# Editing a minibinder against an ArnR1-like winged helix-turn-helix protein

The target is the ArnR1-like winged helix-turn-helix domain-containing protein from Nitrosopumilus sp.

Target sequence: MSGKKKIKRVDLDILERVVDTLYDLGSAKRTVISRNANMSYDKCIKYLDYLESSGFAKQEIDENGFTIFSLTSVGINMAKKKLMPKFEHNNSINEIVIGSVLA

Starting minibinder sequence: SVLPDLRINFLKFQIAIDNGEKDKKKLERMGDKGEKYINELSKQRQSDEVKELKKEFKKLLKVVDEDDPDEDKVEKLIKKITKLLNKILKQ

The predicted pose of the binder on its target:
Amino acid sequence: MSGKKKIKRVDLDILERVVDTLYDLGSAKRTVISRNANMSYDKCIKYLDYLESSGFAKQEIDENGFTIFSLTSVGINMAKKKLMPKFEHNNSINEIVIGSVLA
Amino acid sequence: SVLPDLRINFLKFQIAIDNGEKDKKKLERMGDKGEKYINELSKQRQSDEVKELKKEFKKLLKVVDEDDPDEDKVEKLIKKITKLLNKILKQ
């Protein structure tokens, strides 16, 4: 939060992509999240920090000492509220679109 | 409960402010929507945190409406409101 890498301009599409990625993964290391979200590690960390400071994500240390992130209950609600139009955005009909994680 | 909708609406408002949204009417509409959610929350829950949230949100609206908003004051208000919302969400 204070003194950390600060996003100069928040891109809502990128923010939603990180939220959707966490929703799909449940919980994951930062490198796994950045890879699955198709973004650079540095950009991913900035958005994860933004989500955590806003109360949409949380971080923990796993049994191996690695930082993992997951959605809070509010973050899960955000992911669910956006799900209706996602398959249309990717022009995918076969329901393998990542954004269809309603459960 | 209006609490999840209020929190998401505030996130959108925060993003618009942080991005330097120049459309004053758009900011006003977003702020008014946030106030409507807070007023509805006040009907559902009578707590010191909700009373404080209402006060701090009104302060934020006033600062954002100024011709040249004080960025430090805006940042402090957003942080305080975020802490209040997170506390209320835990209850």

All structures and binding outcomes here are computer predictions, not measurements.

## Step 1: L11E

The starting design is our first reference, the best design so far, on which each step builds. L11E replaces Leu11 in binder helix 1, which rests against the target's Phe56 and Met78. Judged against the reference, the edit greatly diminishes predicted binding and is dropped. The variant has no reliable placement on the target, probably because burying a charged carboxylate against nonpolar side chains is costly.

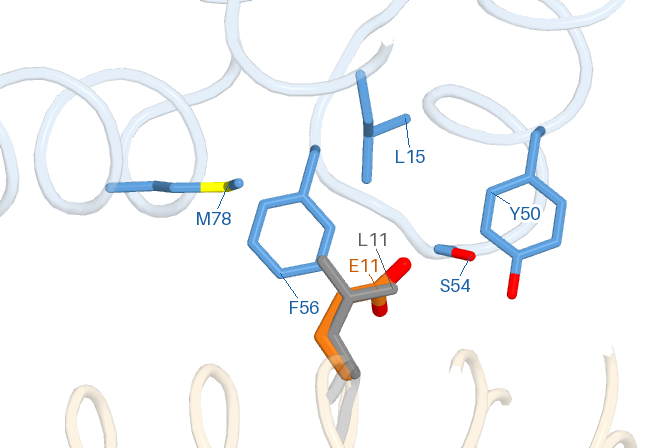
L11E overlaid on the earlier pose, with the old side chain gray, the new one orange, and target residues including Phe56 and Met78 blue. The close-ups each come from a single predicted structure, whose polar contacts are dashed; the description keeps to bonds found in a majority of the models.

## Step 2: L11W+N19W

Tryptophan replaces both Leu11 and Asn19 in binder helix 1. Asn19 lies against target Arg9 and Val10 and hydrogen-bonds to the Val10 backbone. For predicted binding, the pair is strongly detrimental, and the reference stays. No dependable complex emerges. The bulky rings may not fit, or the lost hydrogen bond may matter, but the two edits cannot be separated.

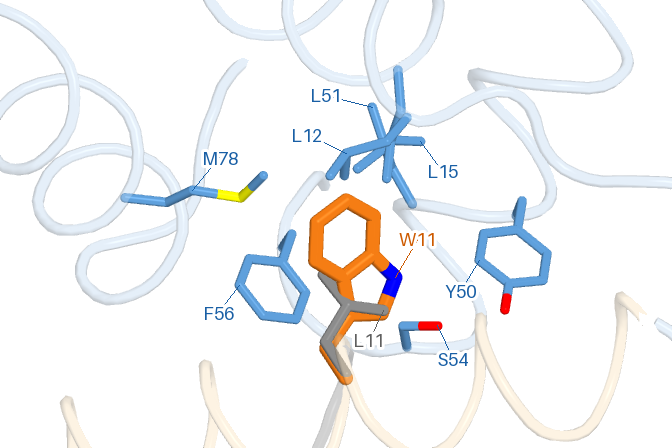
L11W overlaid on the earlier pose, near target Leu15, Tyr50, Phe56 and Met78.

## Step 3: D18I

Binder Asp18, in helix 1, hydrogen-bonds to target Tyr50. Set the D18I variant against the reference, and the variant is predicted to bind tighter, so it becomes the new reference. The binder shifts, and Ile18 only grazes target Ile7, Lys8 and Tyr50. Such light contacts do not explain the gain well. Removing a charge that is costly to strip of water may help, as may the altered seating.

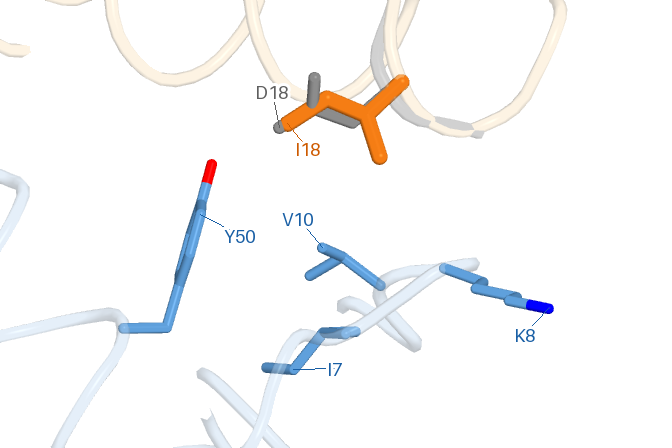
D18I, with the old binder overlaid on the new pose, near target Ile7, Lys8, Val10 and Tyr50.

## Step 4: I8S+I18F

Binder Ile8, in helix 1, sits against target Phe56, Asn77 and Met78. It becomes serine, while the lightly engaged Ile18 becomes phenylalanine. The verdict on I8S+I18F is sharply reduced predicted binding, and neither edit is kept. The variant cannot be placed with confidence. A small polar serine could leave nonpolar surface uncovered, and a ring at position 18 could crowd the neighboring target loop.

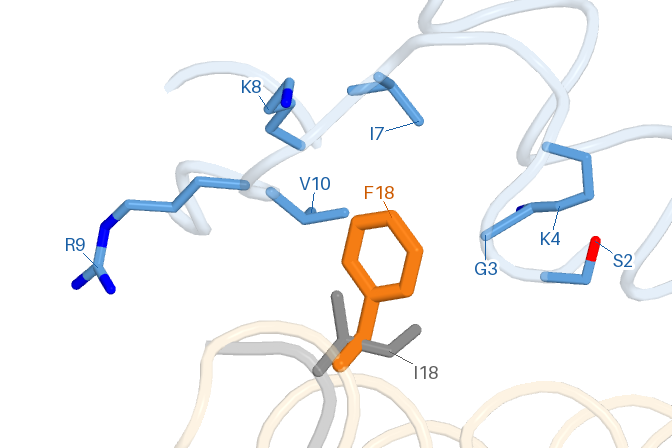
I18F beside target Ile7, Lys8, Arg9 and Val10.

## Step 5: D5M+L11N

In binder helix 1, Asp5 forms a salt bridge with target Lys81, and Leu11 now touches target Tyr50 as well as Phe56 and Met78. Judged against the reference, D5M+L11N confers far poorer predicted binding and is discarded. The bound arrangement is uncertain. Methionine cannot keep the salt bridge, and asparagine brings a polar amide to a greasy patch, so either edit could be responsible.

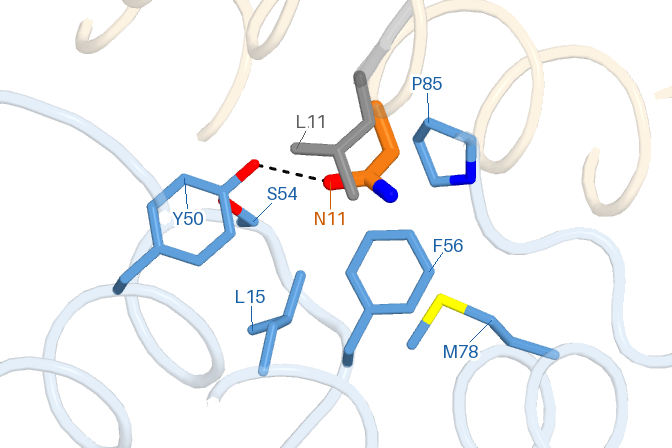
L11N among target Leu15, Tyr50, Phe56 and Met78.

## Step 6: K12S+N19Q+K33I

Binder Lys12 in helix 1 and Lys33 in helix 2 have no consistent target partner, whereas Asn19 holds the backbone of target Val10. For binding, K12S+N19Q+K33I is predicted to be highly detrimental, and the reference stands. There is no trustworthy pose to inspect. Glutamine's extra methylene might push its amide out of hydrogen-bonding position, although the lysine edits also alter the binder's charge and could contribute.

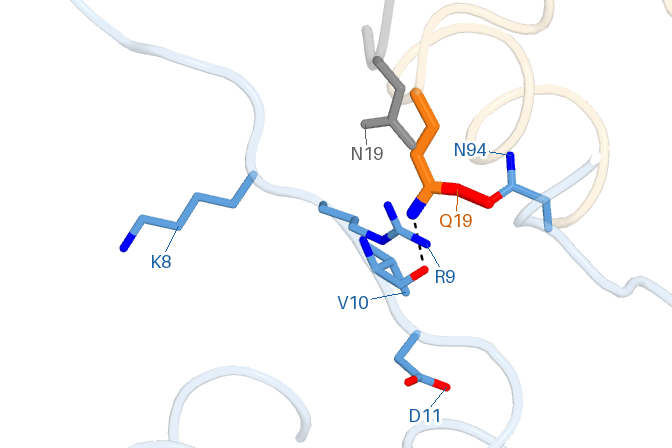
N19Q beside target Lys8, Arg9, Val10 and Asp11.

## Step 7: L11F

Binder Leu11, resting on target Tyr50, Phe56 and Met78, becomes phenylalanine. Of the L11F variant and the reference, the variant is predicted to bind tighter, and it is carried forward.

Phe11 keeps those partners and adds target Leu15, Leu51 and Ser54. The pose shifts: binder Ile8 trades target Phe56 for Val74, while binder Pro4 and Leu89 ease away from target Asn77 and Val74, respectively. The flat ring probably fills this largely hydrophobic pocket more fully than leucine. On that reading, glutamate and asparagine are too polar here, and tryptophan may be too large.

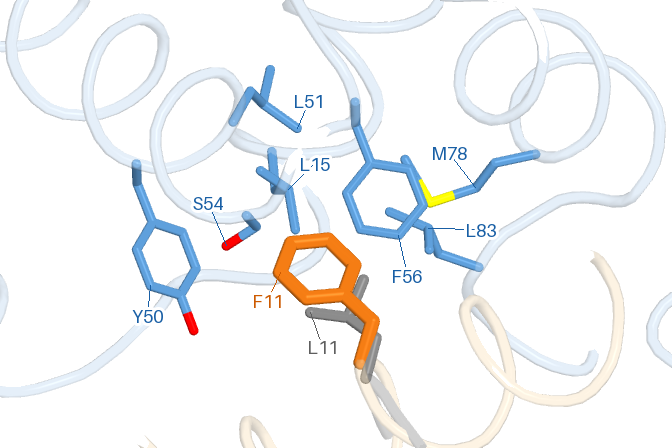
L11F among target Leu15, Tyr50, Leu51, Ser54, Phe56 and Met78.

## Step 8: P4D+R45M+E75D

Binder Pro4, early in helix 1, only brushes target Val74 and Asn77. Arg45, in a binder loop, has no lasting contact, and Glu75 in binder helix 4 grazes target Lys6. The verdict on P4D+R45M+E75D is improved predicted binding, and all three edits enter the reference.

Asp4 leans on Val74 and hydrogen-bonds to Asn77, which proline's side chain cannot do. Met45 and Asp75 gain no contacts, and binder Arg7 loses touch with target Phe56. Position 4 is the likeliest source of the gain, but it is not tested alone.

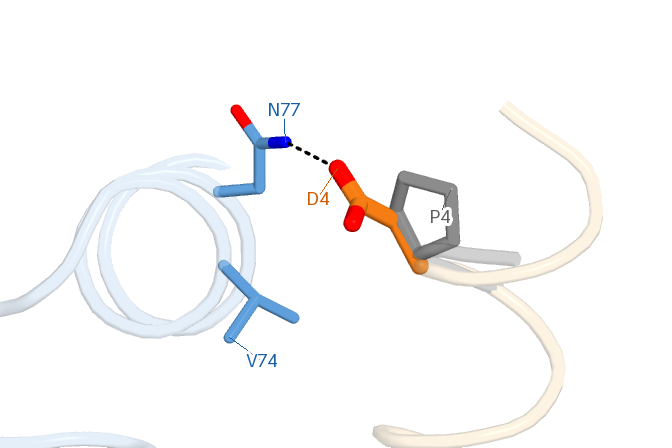
P4D, with the old binder overlaid on the new pose, beside target Val74 and Asn77.

## Step 9: Q14D

Binder Gln14, in helix 1, hydrogen-bonds to target Tyr50. Judged against the reference, Q14D confers diminished predicted binding, so glutamine stays. Asp14 still bonds to Tyr50, and binder Ile18 even settles onto target Val10 and Tyr50, so the contacts do not explain the loss. Aspartate's charge beside a nonpolar patch, or its lower tendency to form helices, might be the cause.

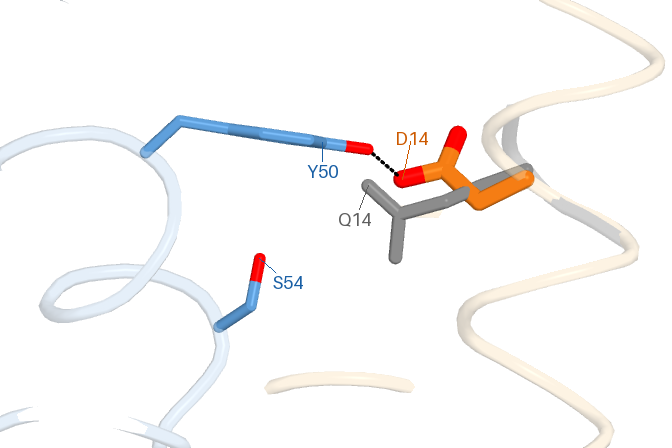
Q14D beside target Tyr50 and Ser54.

## Step 10: F11L+K33I+N86I

Binder Phe11 fills the pocket around target Phe56, binder Lys33 has no regular partner, and Asn86 in binder helix 4 skims target Ser53, Ser54 and Gly55. For predicted binding, F11L+K33I+N86I is detrimental, and the edits are set aside. Leu11 does not reach target Leu15, Leu51 or Ser54, Ile86 skims only Gly55, and binder Ile8 loses target Asn77. An underfilled pocket is plausible, though any of the edits could contribute.

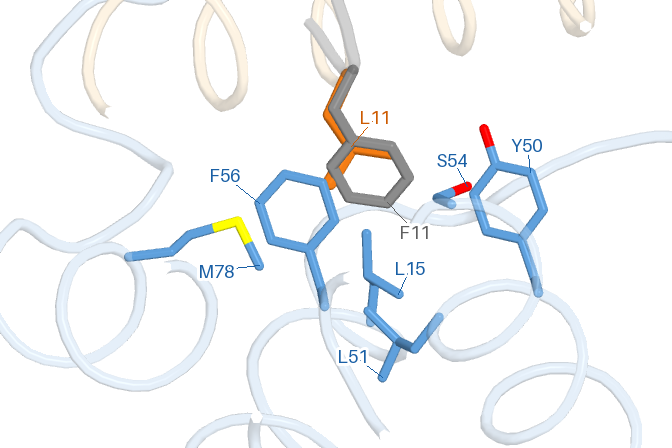
F11L among target Leu15, Tyr50, Leu51, Ser54, Phe56 and Met78.

## Step 11: F11L+K33I

The same edits to the binder's pocket-filling Phe11 and unengaged Lys33 now come with Asn86 intact. Next to the reference, this variant is predicted to bind more weakly and is not kept. Leu11 again misses target Leu15, Leu51 and Ser54, although binder Ile8 regains target Phe56. The loss therefore does not require N86I. Read alongside step 7, this points to the missing ring, without excluding an effect of K33I.

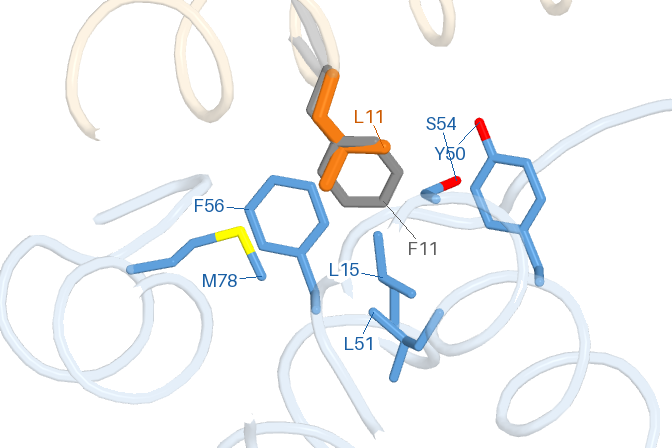
F11L with target residues including Leu15, Leu51 and Phe56.

## Step 12: D4E+D5N

Binder Asp4 touches target Val74 and hydrogen-bonds to Asn77, while binder Asp5 pairs with target Lys81. The verdict on D4E+D5N is reduced predicted binding, and both aspartates stay.

Glu4 keeps the same contacts, but Asn5 offers Lys81 a hydrogen bond in place of a salt bridge. Weaker charge attraction is a reasonable explanation, though not an isolated one. Elsewhere, binder Lys12 loses a contact it has by now acquired with target Leu83, binder Asn19 swaps a backbone hydrogen bond to target Arg9 for packing, and binder Arg7 regains target Phe56.

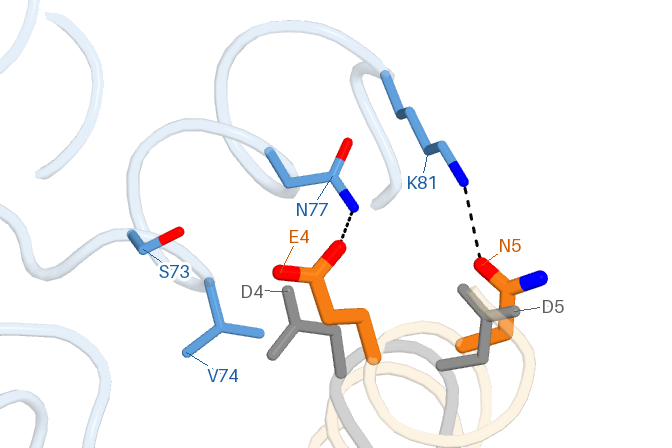
D4E+D5N beside target Ser73, Val74, Asn77 and Lys81.

## Step 13: I15Y

Binder Ile15, in helix 1, nestles among target Val10, Leu12 and Tyr50. Judged against the reference, I15Y confers much weaker predicted binding and is rejected. No convincing bound structure results. Tyrosine is probably too long for this space, and its hydroxyl may lack a partner. An aromatic ring that suits position 11 need not suit the next turn of the helix.

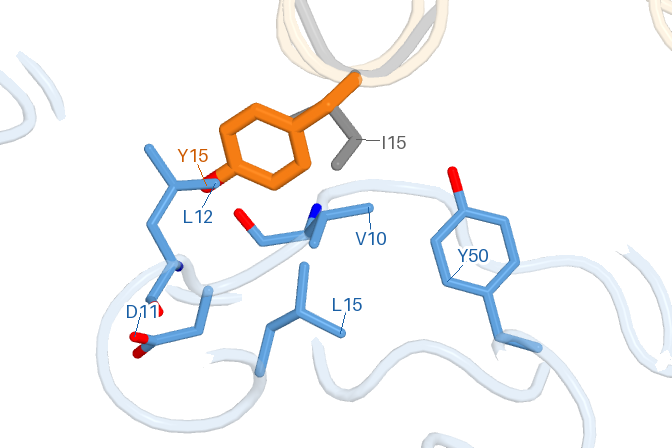
I15Y overlaid on the earlier pose, near target Val10, Leu12 and Tyr50.

## Step 14: I15K

The same binder isoleucine, between target Val10, Leu12 and Tyr50, now becomes lysine. For predicted binding, I15K is severely detrimental, and Ile15 remains. Again the binder has no reliable placement. Lysine is flexible, but it brings a charge to hydrophobic neighbors. Together, the tyrosine and lysine results suggest that this site favors a compact, nonpolar side chain.

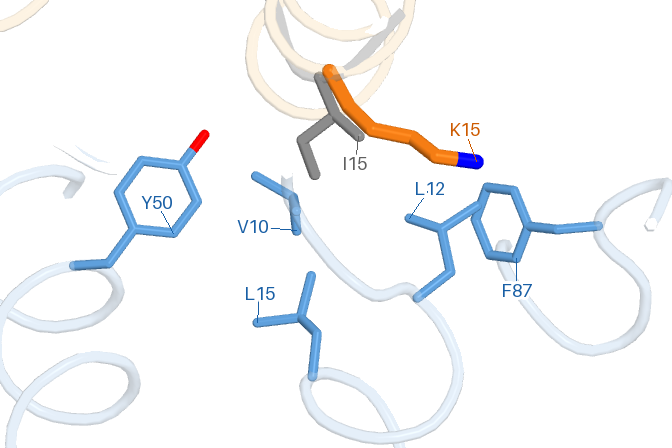
I15K overlaid on the earlier pose, near target Val10, Leu12, Leu15 and Tyr50.

## Step 15: R7M+D72L

Binder Arg7, in helix 1, hydrogen-bonds to the backbone of target Ser54 and lies against Val74. Asp72 in binder helix 4 just reaches target Lys6. Compared with the reference, the R7M+D72L variant is predicted to bind tighter and takes its place.

Met7 gives up the hydrogen bond but contacts both target Phe56 and Val74, while Leu72 has no stable partner. A flexible, uncharged side chain probably matches this nonpolar surface better than arginine, although D72L may share the credit.

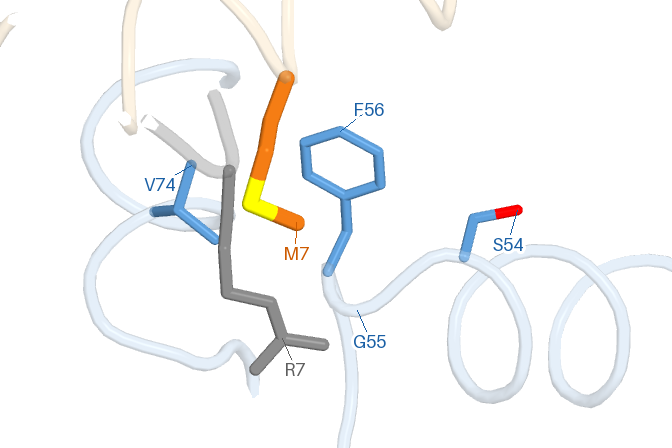
R7M beside target Ser54, Gly55, Phe56 and Val74.

## Step 16: K26M

Binder Lys26, in helix 2, makes no sustained contact with the target. The verdict on K26M is essentially unchanged predicted binding, so the reference is retained. Met26 finds no partner either, which probably explains the indifference. Binder Lys12 also lets go of target Leu83 at no evident cost.

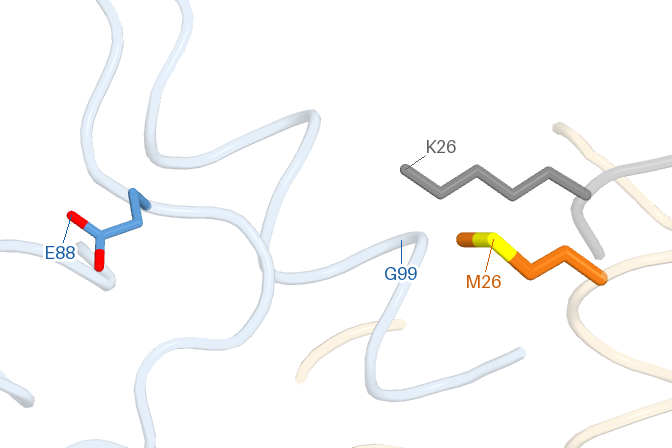
K26M with target Glu88 and Gly99.

## Step 17: I8W

Binder Ile8, which now rests on target Asn77 and Met78, becomes tryptophan. Against the reference, the I8W variant is predicted to bind far more weakly and is dropped. Trp8 keeps only Met78, and the binder shifts. Its Asp4, Met7 and Lys12 lose their packing against target Val74, Phe56 and Leu83, respectively. The large indole seems to act as a wedge, lifting its neighbors away from their partners.

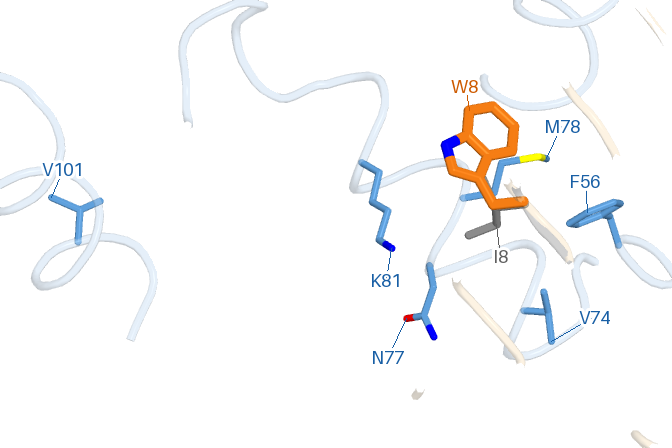
I8W among target Phe56, Val74, Asn77, Met78 and Lys81.

## Step 18: K12Y

Binder Lys12 lies against Leu83 in a target loop. Judged against the reference, K12Y confers no appreciable change in predicted binding and is not adopted. Tyr12 instead touches target Leu12 and Met78, while binder Glu71 and Leu89 pick up target Ile7 and Val74, respectively. The added contacts bring no clear benefit, perhaps because they only make up for the one given up.

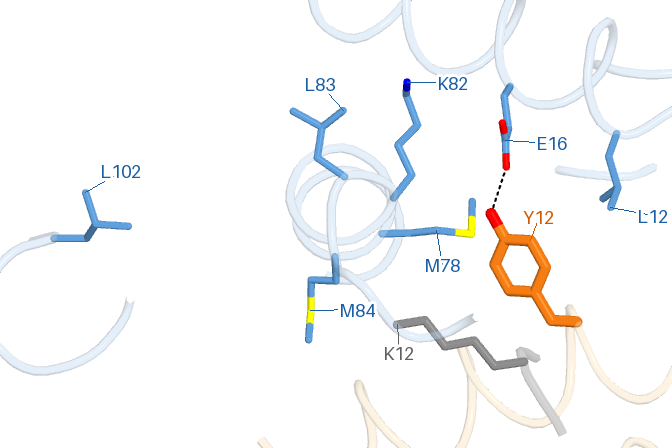
K12Y near target Leu12, Met78, Lys82 and Leu83.

## Step 19: I8F+K26R

Binder Ile8, against target Asn77 and Met78, becomes phenylalanine, and the binder's unengaged Lys26 becomes arginine. For predicted binding, I8F+K26R is detrimental, and the reference holds.

Phe8 adds target Phe56, Val74 and Lys81, while Arg26 stays unengaged. Binder Leu89 gains target Val74, and binder Lys12 loses target Leu83. The broader contacts do not account for the decline. Since position 26 tolerates methionine and position 8 does poorly with tryptophan, crowding by the ring is the likelier cause, though unproven.

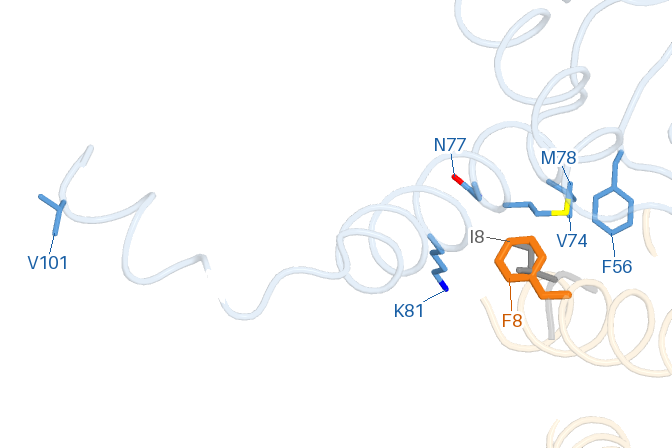
I8F among target Phe56, Val74, Asn77, Met78 and Lys81.

## The final design: P4D+R7M+L11F+D18I+R45M+D72L+E75D

The best design overall is the reference established in step 15, which is predicted to bind far better than the start and has a confidently modelled interface.

Final sequence: SVLDDLMINFFKFQIAIINGEKDKKKLERMGDKGEKYINELSKQMQSDEVKELKKEFKKLLKVVDEDDPDELKVDKLIKKITKLLNKILKQ

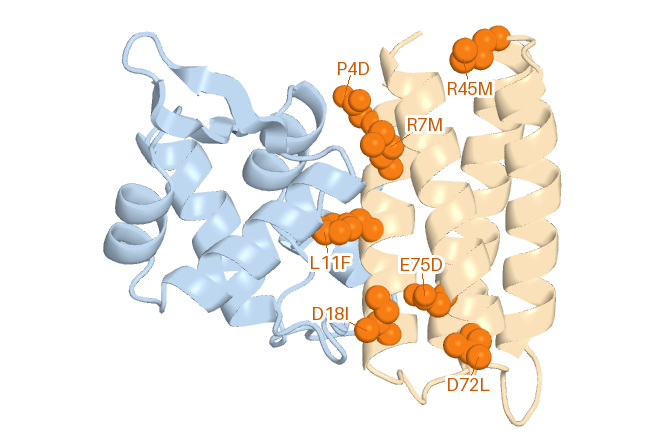
The whole final complex, with the target pale blue, the binder pale orange, and side chains that differ from the start as orange spheres.

## What this target wants from a binder

The predictions favor an interface carried by binder helix 1, with a hydrophobic center of well-matched side chains. Phenylalanine is the best residue tried at position 11, in the pocket lined by target Leu15, Tyr50, Leu51, Ser54, Phe56 and Met78. Isoleucine is favored on either side, at position 8 against target Asn77 and Met78, and at position 15 against target Val10, Leu12 and Tyr50. Methionine at position 7 appears to suit target Phe56 and Val74, and isoleucine is preferred to aspartate at position 18 despite making little contact.

Around this center, the favored design has polar partners. Binder Asp4 and Asp5 meet target Asn77 and Lys81, binder Gln14 bonds to target Tyr50, and binder Asn19 holds the target loop at Arg9 and Val10. From helix 4, binder Asn86 bonds to the backbone of target Ser53. Support for positions 4, 5, 7, 19 and 86 comes from combined edits and is less certain.

The predictions argue against glutamate at position 11, aspartate at 14 and lysine at 15, all charges in or beside the hydrophobic center. They also disfavor large rings at 8 and 15 and, more tentatively, small polar residues at 8 and 11 or tryptophan at 11. Positions 12 and 26 tolerate the single edits tried but gain nothing from them. Overall, the predictions favor matching each site's size and polarity over simply touching more of the target.